The target was a NADAR domain-containing protein from an unclassified member of the Vequintavirinae.

Target sequence: MKITDKHVLFFSYKDMFSNHFRSERPFFSPRHEREGIKFYTGEHFMMYEKAKLFGDEEISKKILETFHPQEAKKLGRLVKGFNNDVWESHREDIIFSIVYCRLVYDKHLRLSALNHRMDGRSFVEASPWDKIYGIGLKETDPAADDPSQWKGLNLLGKAWDNATDALAEKCGGYELMSKERATWGI

Starting binder sequence: NVKELKERLDNFNPDDDDDFEDIFDDLIAEFYKKYGKDGDDFMDFLYEIMKKDDKEEIVEAFKFFIKFLE

Structure prediction before any mutation:
């Protein structure tokens, strides 16, 4: 993970903002809670919701049986009835839900994200190949710190920005949080 | 399987970013299948390799790591 004045550039599965990061504690939406379902990675959450969106109950169950996010990702490619236009119209709401649930259930992650936003940073998935959820550039590329040079949409980075700001607003806004920041111990 | 991965690397097109990502993900999956949680050490090496600028060097490193799956 590379932190600049402008950005938090993440890629590795060890980077806490990655969808491949494994949380110590589970996270889920109210709908998942009613279903008795919980997630430990953003990738499992996303691929489960993709399978549910297209009514592929077989794949949705297989995803829940996997441990590694790469297995969930491969199963997500096999979702029957997949339609890209339908997926594109729902994926940003799903990604927002992933990130918001992670912020709710992980205090350290929440306080870290809030600190970065208050320092004026935006989140960036510096994936060398992902041009949808990332920027198509490595974190070591100087162009990764310049949004005009990005080769991807950065949908995951935008979801971190938007979900963190939404959580801050629910907690009284950044002005109030700036007064409490010194008590966070980070 | 490992044989399929080896064939894909032998026929690898370095200008195809989608094929590159698929090989990377498949390598990770095969290491976890064989080594369980000890596959984390191999995943760390694979992510460090991806920081290299030379795609040909990355492919040669992937070919080296396949030997640990055999």
């Amino acid at each position: 993970m590379k932190i600049t004045d402008k950005h938090v550039l993440f890629f590795s599965y060890k980077d806490m903002f990655s969808n491949h990061f494994r949380s110590e504690r589970p996270f889920f939406s109210p709908r998942h809670e009613r279903e008795g379902i919980k997630f430990y990675t953003g990738e499992h959450f996303m691929m489960y919701e993709k399978a549910k969106l297209f009514g592929d109950e077989e794949i949705s169950k297989k995803i829940l049986e996997t441990f590694h996010p790469q297995e969930a990702k491969k199963l997500g490619r096999l979702v029957k009835g997949f339609n890209n236009d339908v997926w594109e119209s729902h994926r940003e709401d799903i990604i927002f839900s992933i990130v918001y649930c992670r912020l709710v259930y992980d205090k350290h992650l929440r306080l870290s994200a809030l600190n970065h936003r208050m320092d004026g940073r935006s989140f960036v998935e510096a994936s060398p190949w992902d041009k949808i959820y990332g920027i198509g550039l490595k974190e070591t590329d100087p162009a990764a710190d310049d949004p005009s040079q990005w080769k991807g949409l950065n949908l995951l980075g935008k979801a971190w920005d938007n979900a963190t700001d939404a959580l801050a607003e629910k907690c009284g806004g950044y002005e109030l949080m700036s007064k409490e920041r010194a008590t966070w111990g980070i | 399987n490992v044989k399929e991965l080896k064939e894909r690397l032998d026929n690898f097109n370095p200008d195809d970013d989608d094929d590159f990502e698929d090989i990377f993900d498949d390598l990770i999956a095969e290491f976890y299948k064989k080594y369980g949680k000890d596959g984390d050490d191999f995943m760390d090496f694979l992510y460090e390799i991806m920081k290299k600028d030379d795609k040909e060097e990355i492919v040669e490193a992937f070919k080296f790591f396949i030997k640990f799956l055999e």

Every structure described here was modelled, and every verdict on whether a mutation helped, hurt or left binding alone was likewise computed, not measured at the bench.

Here M43->W and K51->Y, both on the binder's helix 3, were examined together. Binding to the target was predicted to be diminished by the pair. In the starting design, M43 packed on the target's Y13, while K51 lay at the edge of the interface, making only light contact with the target's K138, E139 and T140. The model gave no reliable placement for the variant, so its new contacts could not be read. One possible reason is that two large aromatic rings were hard to fit where a flexible methionine and lysine had been. The starting design remained the baseline.

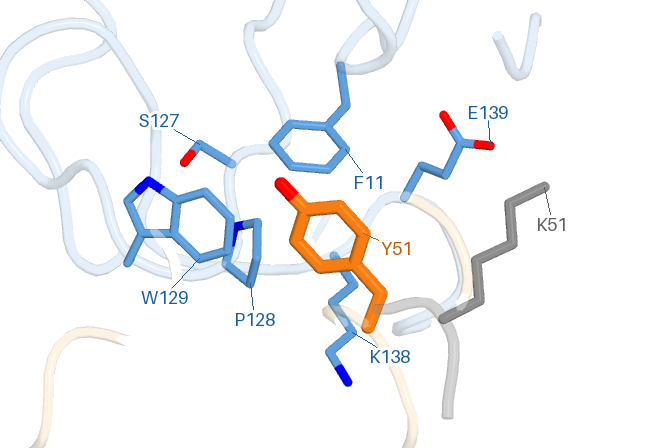
K51->Y laid onto the earlier design's pose, with the old side chain in gray, the new one in orange and the target's F11, S127, P128, W129, K138 and E139 in blue. Each close-up shows one of several predicted models, with close polar atoms joined by dashes; only those that persist from model to model count as bonds in the text.

Binding of the binder after D25->T and D40->V was predicted to be worse than that of the baseline. D25, on helix 2, packed on the target's K73 and formed salt bridges with the target's K73 and R77. D40, at the start of helix 3, only grazed the target's Y13. Threonine carries no charge, so it could not have replaced the salt bridges of D25, which is a likely part of the loss. The variant had no dependable modelled pose, however, and D40->V may have contributed. The baseline was unchanged.

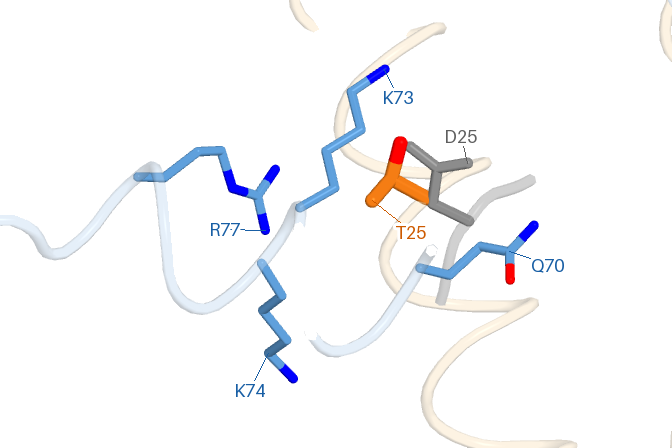
D25->T beside the target's Q70, K73, K74 and R77.

Summary for D17->P with D44->E: a predicted setback. D17, on helix 2, formed a salt bridge with the target's K131. D44, on helix 3, hydrogen-bonded to the target's Y13, packed on Y13 and K14, and formed a salt bridge with K14. Glutamate keeps the negative charge of aspartate, so loss of charge does not account for anything at position 44. Proline removes the charge at position 17 and fits poorly within a helix, which makes it a plausible culprit, but the two mutations were not separated and the variant's pose was unreliable. The starting design was retained.

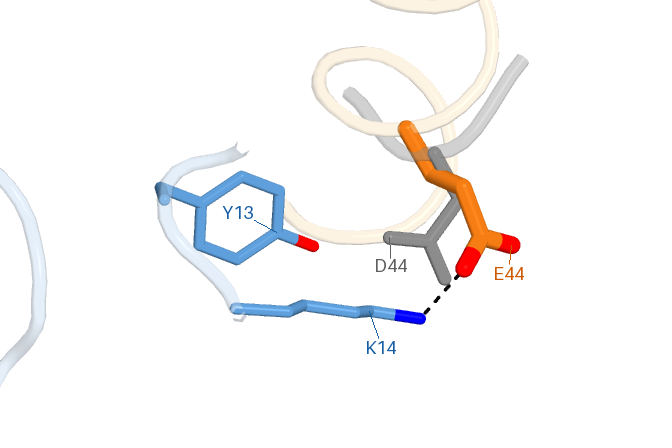
D44->E beside the target's Y13 and K14.

Here D25->P and D26->S, neighbors on helix 2, were examined. Binding to the target was predicted to be diminished by them. D25 served the target's K73 and R77, as before, and D26 formed a salt bridge with the target's K74. Both replacements are uncharged, so two acids facing a basic stretch of the target were lost at once, and proline may also have disturbed the helix. No trustworthy pose was available to show which effect mattered more. The baseline stood.

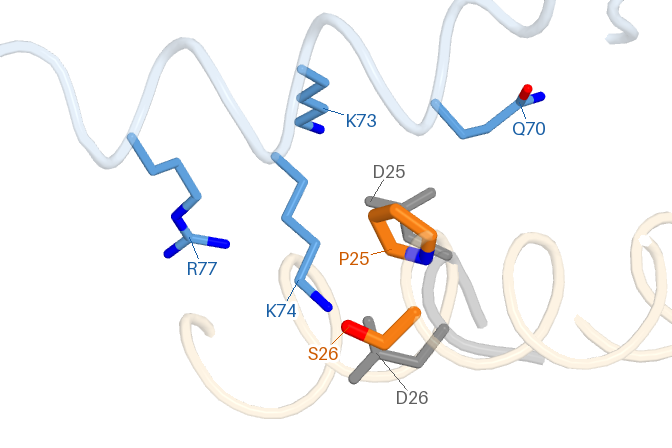
D25->P and D26->S beside the target's Q70, K73, K74 and R77.

Binding of the binder after D53->K and V59->A was predicted to be better than that of the baseline. D53, in the loop after helix 3, had barely met the target's K138; in the variant, the backbone of K53 hydrogen-bonded to K138, while the similar bond from the backbone of K52 disappeared. V59, on helix 4, had no steady target contact before or after its change to alanine. Elsewhere, D17 gained packing on the target's W129, D25 on Q70 and K51 on E139. Removing an acid did not cost a salt bridge here, but the contacts do not show which mutation helped. Both were carried into the new baseline.

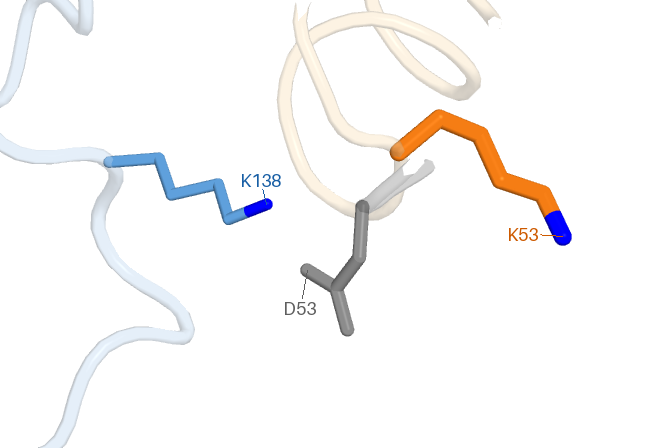
D53->K beside the target's K138.

Summary for I49->A with K51->A: a predicted setback. I49, on helix 3, had no steady target contact in either version. K51 had packed on the target's E139 while its backbone hydrogen-bonded to T140; with alanine there, the packing was gone and the backbone bonded to K138 instead. D44 also lost its packing on the target's Y13, and K53 its backbone bond to K138. The short alanine side chain probably could not cover E139 as lysine had, though the loss of I49 may have mattered too. The baseline kept both original residues.

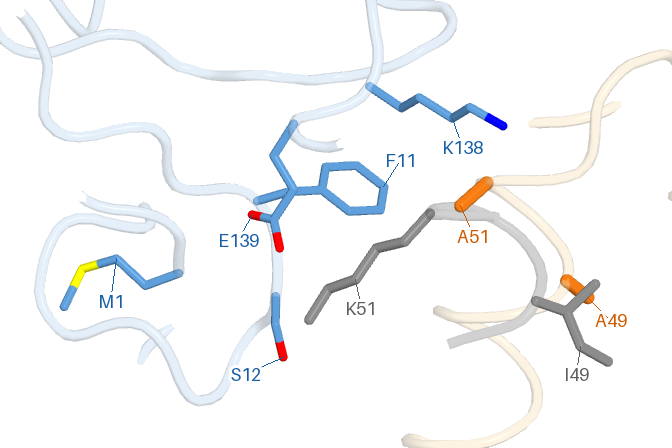
K51->A and I49->A beside the target's M1, F11, S12, K138 and E139.

Here F20->V, on helix 2, and M50->A, on helix 3, were examined. Binding to the target was predicted to be enhanced by the pair. Both side chains became smaller, yet both kept their partners: position 20 still packed on the target's W129, and position 50 on F11 and W129. The binder's E30 gained a salt bridge with the target's K74, and K51 gained packing on F11. Less favorably, the binder's R8 now sat near the target's R77, which has the same charge. The smaller side chains may simply have fitted better around W129, but their separate shares are unknown. The variant became the baseline.

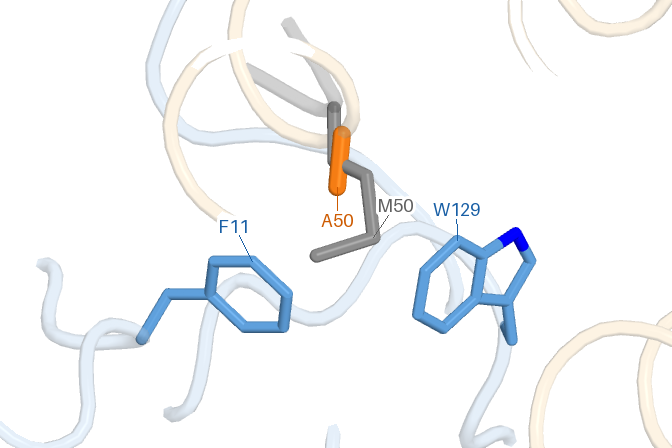
M50->A beside the target's F11 and W129.

Binding of the binder after D25->Q and Y47->Q was predicted to be worse than that of the baseline. Q25 still packed on the target's Q70 and K73 but lost the salt bridge with K73. Nearby, the binder's E21 lost its own salt bridge with K73. On helix 3, Y47 had packed on the target's F11, S12 and Y13; Q47 kept F11 and S12, gained a hydrogen bond to S12 and lost Y13. The drop fits the loss of charge at one site and of an aromatic ring at the other, without showing which weighed more. Neither mutation was kept.

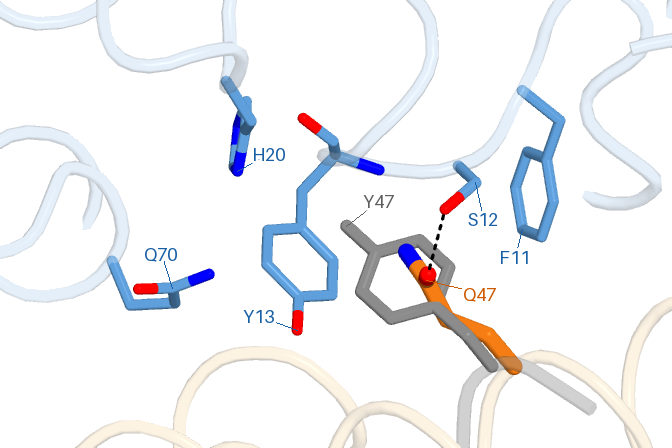
Y47->Q beside the target's F11, S12, Y13, H20 and Q70.

Summary for V20->L, made alone: a large predicted setback. V20 packed on the target's W129, whereas L20 barely met it. D17 also lost its packing on W129, and D22 its packing on R77. These losses came despite new salt bridges from the binder's D25, D26 and K51 to the target's R77, K74 and E139, and despite R8 moving away from R77. The likeliest reading is that leucine, though just as greasy, was too large for this spot. V20 stayed in the baseline.

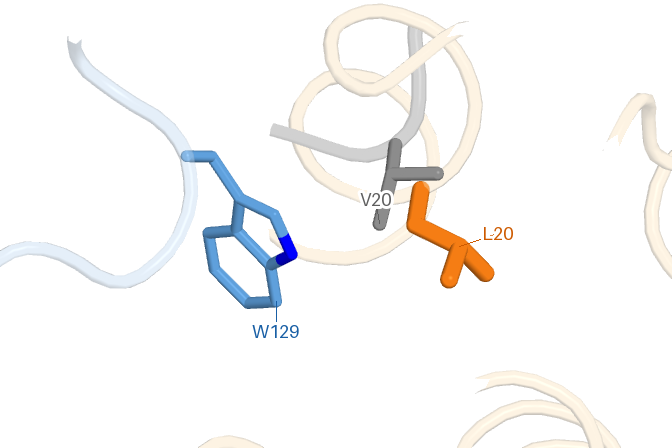
V20->L beside the target's W129.

Here E21->K and F24->Y, both on helix 2, were examined. Binding to the target was predicted to be greatly diminished. E21 had formed a salt bridge with the target's K73 and packed on W129, at the price of lying near the like-charged D130. K21 reversed this: it paired with D130 but sat close to K73, charge against like charge. Position 24 packed on W129 as either phenylalanine or tyrosine. The new repulsion at K73 is a reasonable suspect, but F24->Y could not be cleared. The baseline was unaltered.

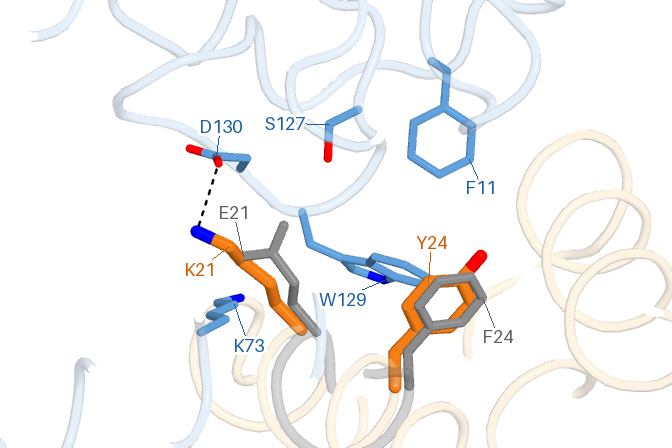
E21->K and F24->Y beside the target's F11, K73, S127, W129 and D130.

Binding of the binder after V20->L and E30->F was predicted to be far worse than that of the baseline. This time L20 did pack on the target's W129, so a missing contact there cannot be the whole explanation; excess size remains a possible one. E30, on helix 2, had formed a salt bridge with the target's K74, and F30 made no steady target contact. Since V20->L alone had also brought a large predicted loss, the share due to E30->F is unclear. Both original residues were retained.

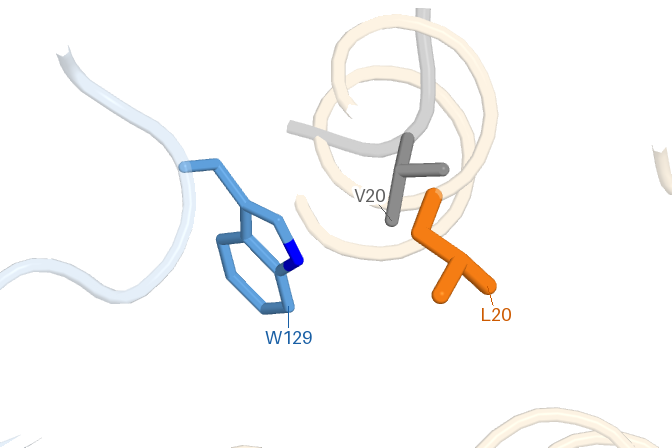
V20->L, from the variant that also carried E30->F, beside the target's W129.

Summary for E21->M with E30->T: a predicted neutral change. M21 gave up the salt bridge with the target's K73 but still packed on W129 and also on D130, without the like charge that E21 had placed near D130. T30 lost the salt bridge with K74 and touched nothing steadily. Packing by methionine may have offset the lost charge. With no predicted gain, the baseline kept both glutamates.

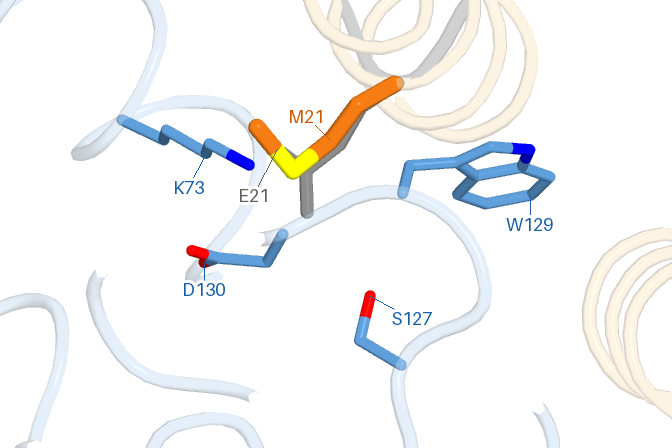
E21->M beside the target's K73, S127, W129 and D130.

Here I28->S, on helix 2, and K52->D, at the end of helix 3, were examined. Binding to the target was predicted to be diminished by them. Position 28 still packed on the target's Q70, though serine offers a smaller and more polar surface. D52 gained a backbone hydrogen bond to K138, and K51 a salt bridge with E139. Against that, D25 lost its packing on Q70 and D44 its packing on Y13. The weaker greasy surface at position 28 may have contributed, but the pair leaves this open. The baseline held.

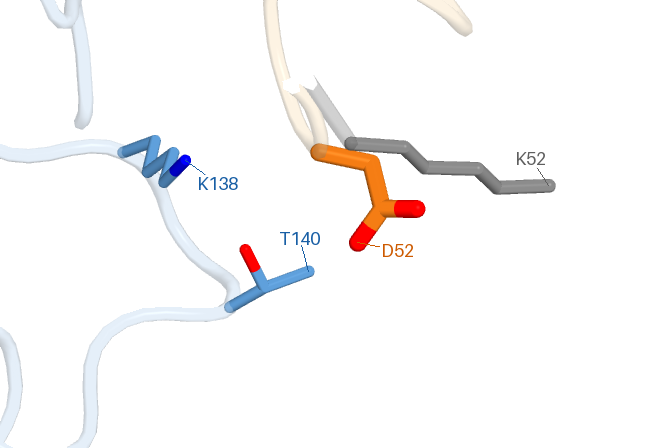
K52->D beside the target's K138 and T140.

Binding of the binder after M43->T, a single mutation on helix 3, was predicted to be better than that of the baseline. The smaller threonine still packed on the target's Y13, as M43 had. The only other recorded difference was a loss, the salt bridge between the binder's E30 and the target's K74, so the contacts do not explain the gain. A closer fit of the small side chain is possible. T43 joined the baseline.

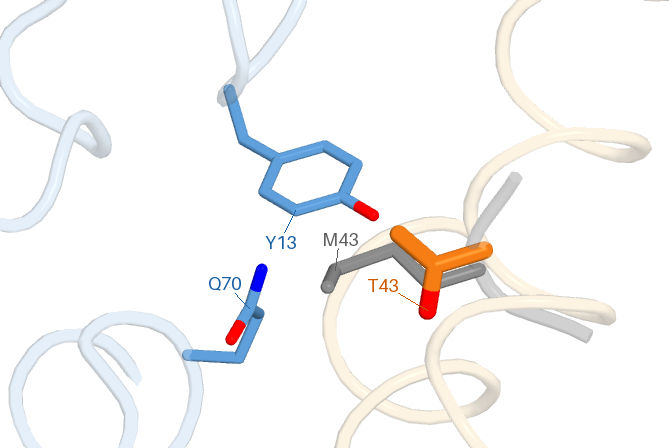
M43->T beside the target's Y13 and Q70.

Summary for D22->T with I58->L: a predicted neutral change. D22, on helix 2, had packed on the target's R77 and formed a salt bridge with it; T22 barely reached it. On helix 4, position 58 packed on W129 as either isoleucine or leucine. The salt bridge between E30 and K74 returned, which may have compensated for the one lost at R77. The baseline kept D22 and I58.

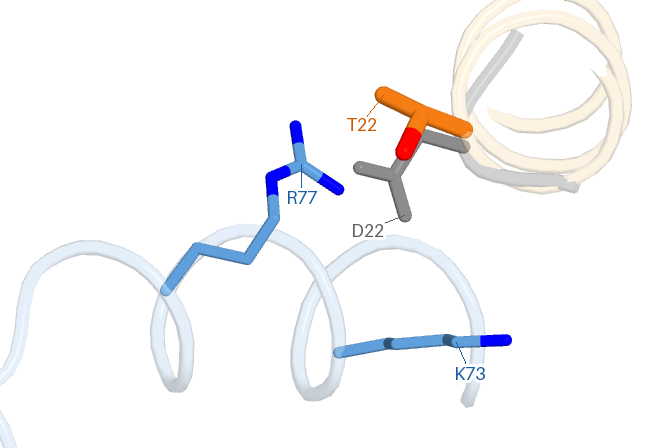
D22->T beside the target's K73 and R77.

Here A29->I, on helix 2, was examined alone. Binding to the target was predicted to be essentially unaffected. A29 had only brushed the target's Q70 and E71, while I29 packed on both, and Y32 gained packing on F67. In exchange, D22 lost its packing on R77, and D26 switched its salt bridge from R77 to K74. The added greasy contact was perhaps balanced by these shifts. A29 remained.

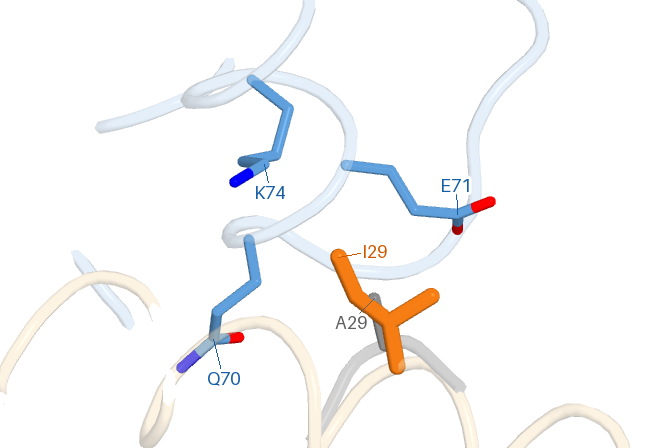
A29->I beside the target's Q70, E71 and K74.

The overall best was therefore the baseline established by M43->T, which also carried F20->V, M50->A, D53->K and V59->A. It was predicted to bind far better than the starting design.

Final binder sequence: NVKELKERLDNFNPDDDDDVEDIFDDLIAEFYKKYGKDGDDFTDFLYEIAKKKDKEEIAEAFKFFIKFLE

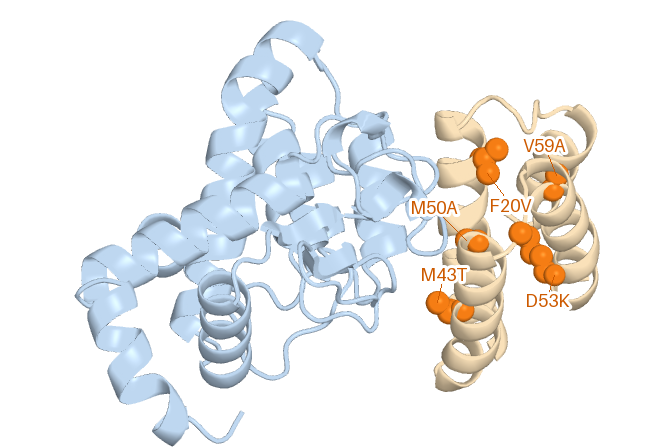
The whole final complex, with the target in pale blue, the binder in pale orange and the side chains that differ from the start as orange spheres.

The predictions favor a binder that meets two features of this target. The first is the basic helix bearing K73, K74 and R77, which suits acids on the binder's helix 2. D25 is the best supported: threonine, proline and glutamine there all accompanied predicted losses, though always beside another mutation. Not every acid mattered equally, since E21->M with E30->T, and D22->T with I58->L, were predicted neutral. A lysine at position 21 is best avoided, with some doubt because F24->Y came with it.

The second is the aromatic surface of W129, F11 and Y13. The predictions favor small side chains around it: valine at 20, alanine at 50 and threonine at 43. Leucine at 20 is the clearest thing to avoid, having been predicted far worse even alone. Y47 appears worth keeping for its aromatic packing, and K51 for its reach toward E139, although both were tested only in pairs. More contact was not always better: A29->I added packing without any predicted gain.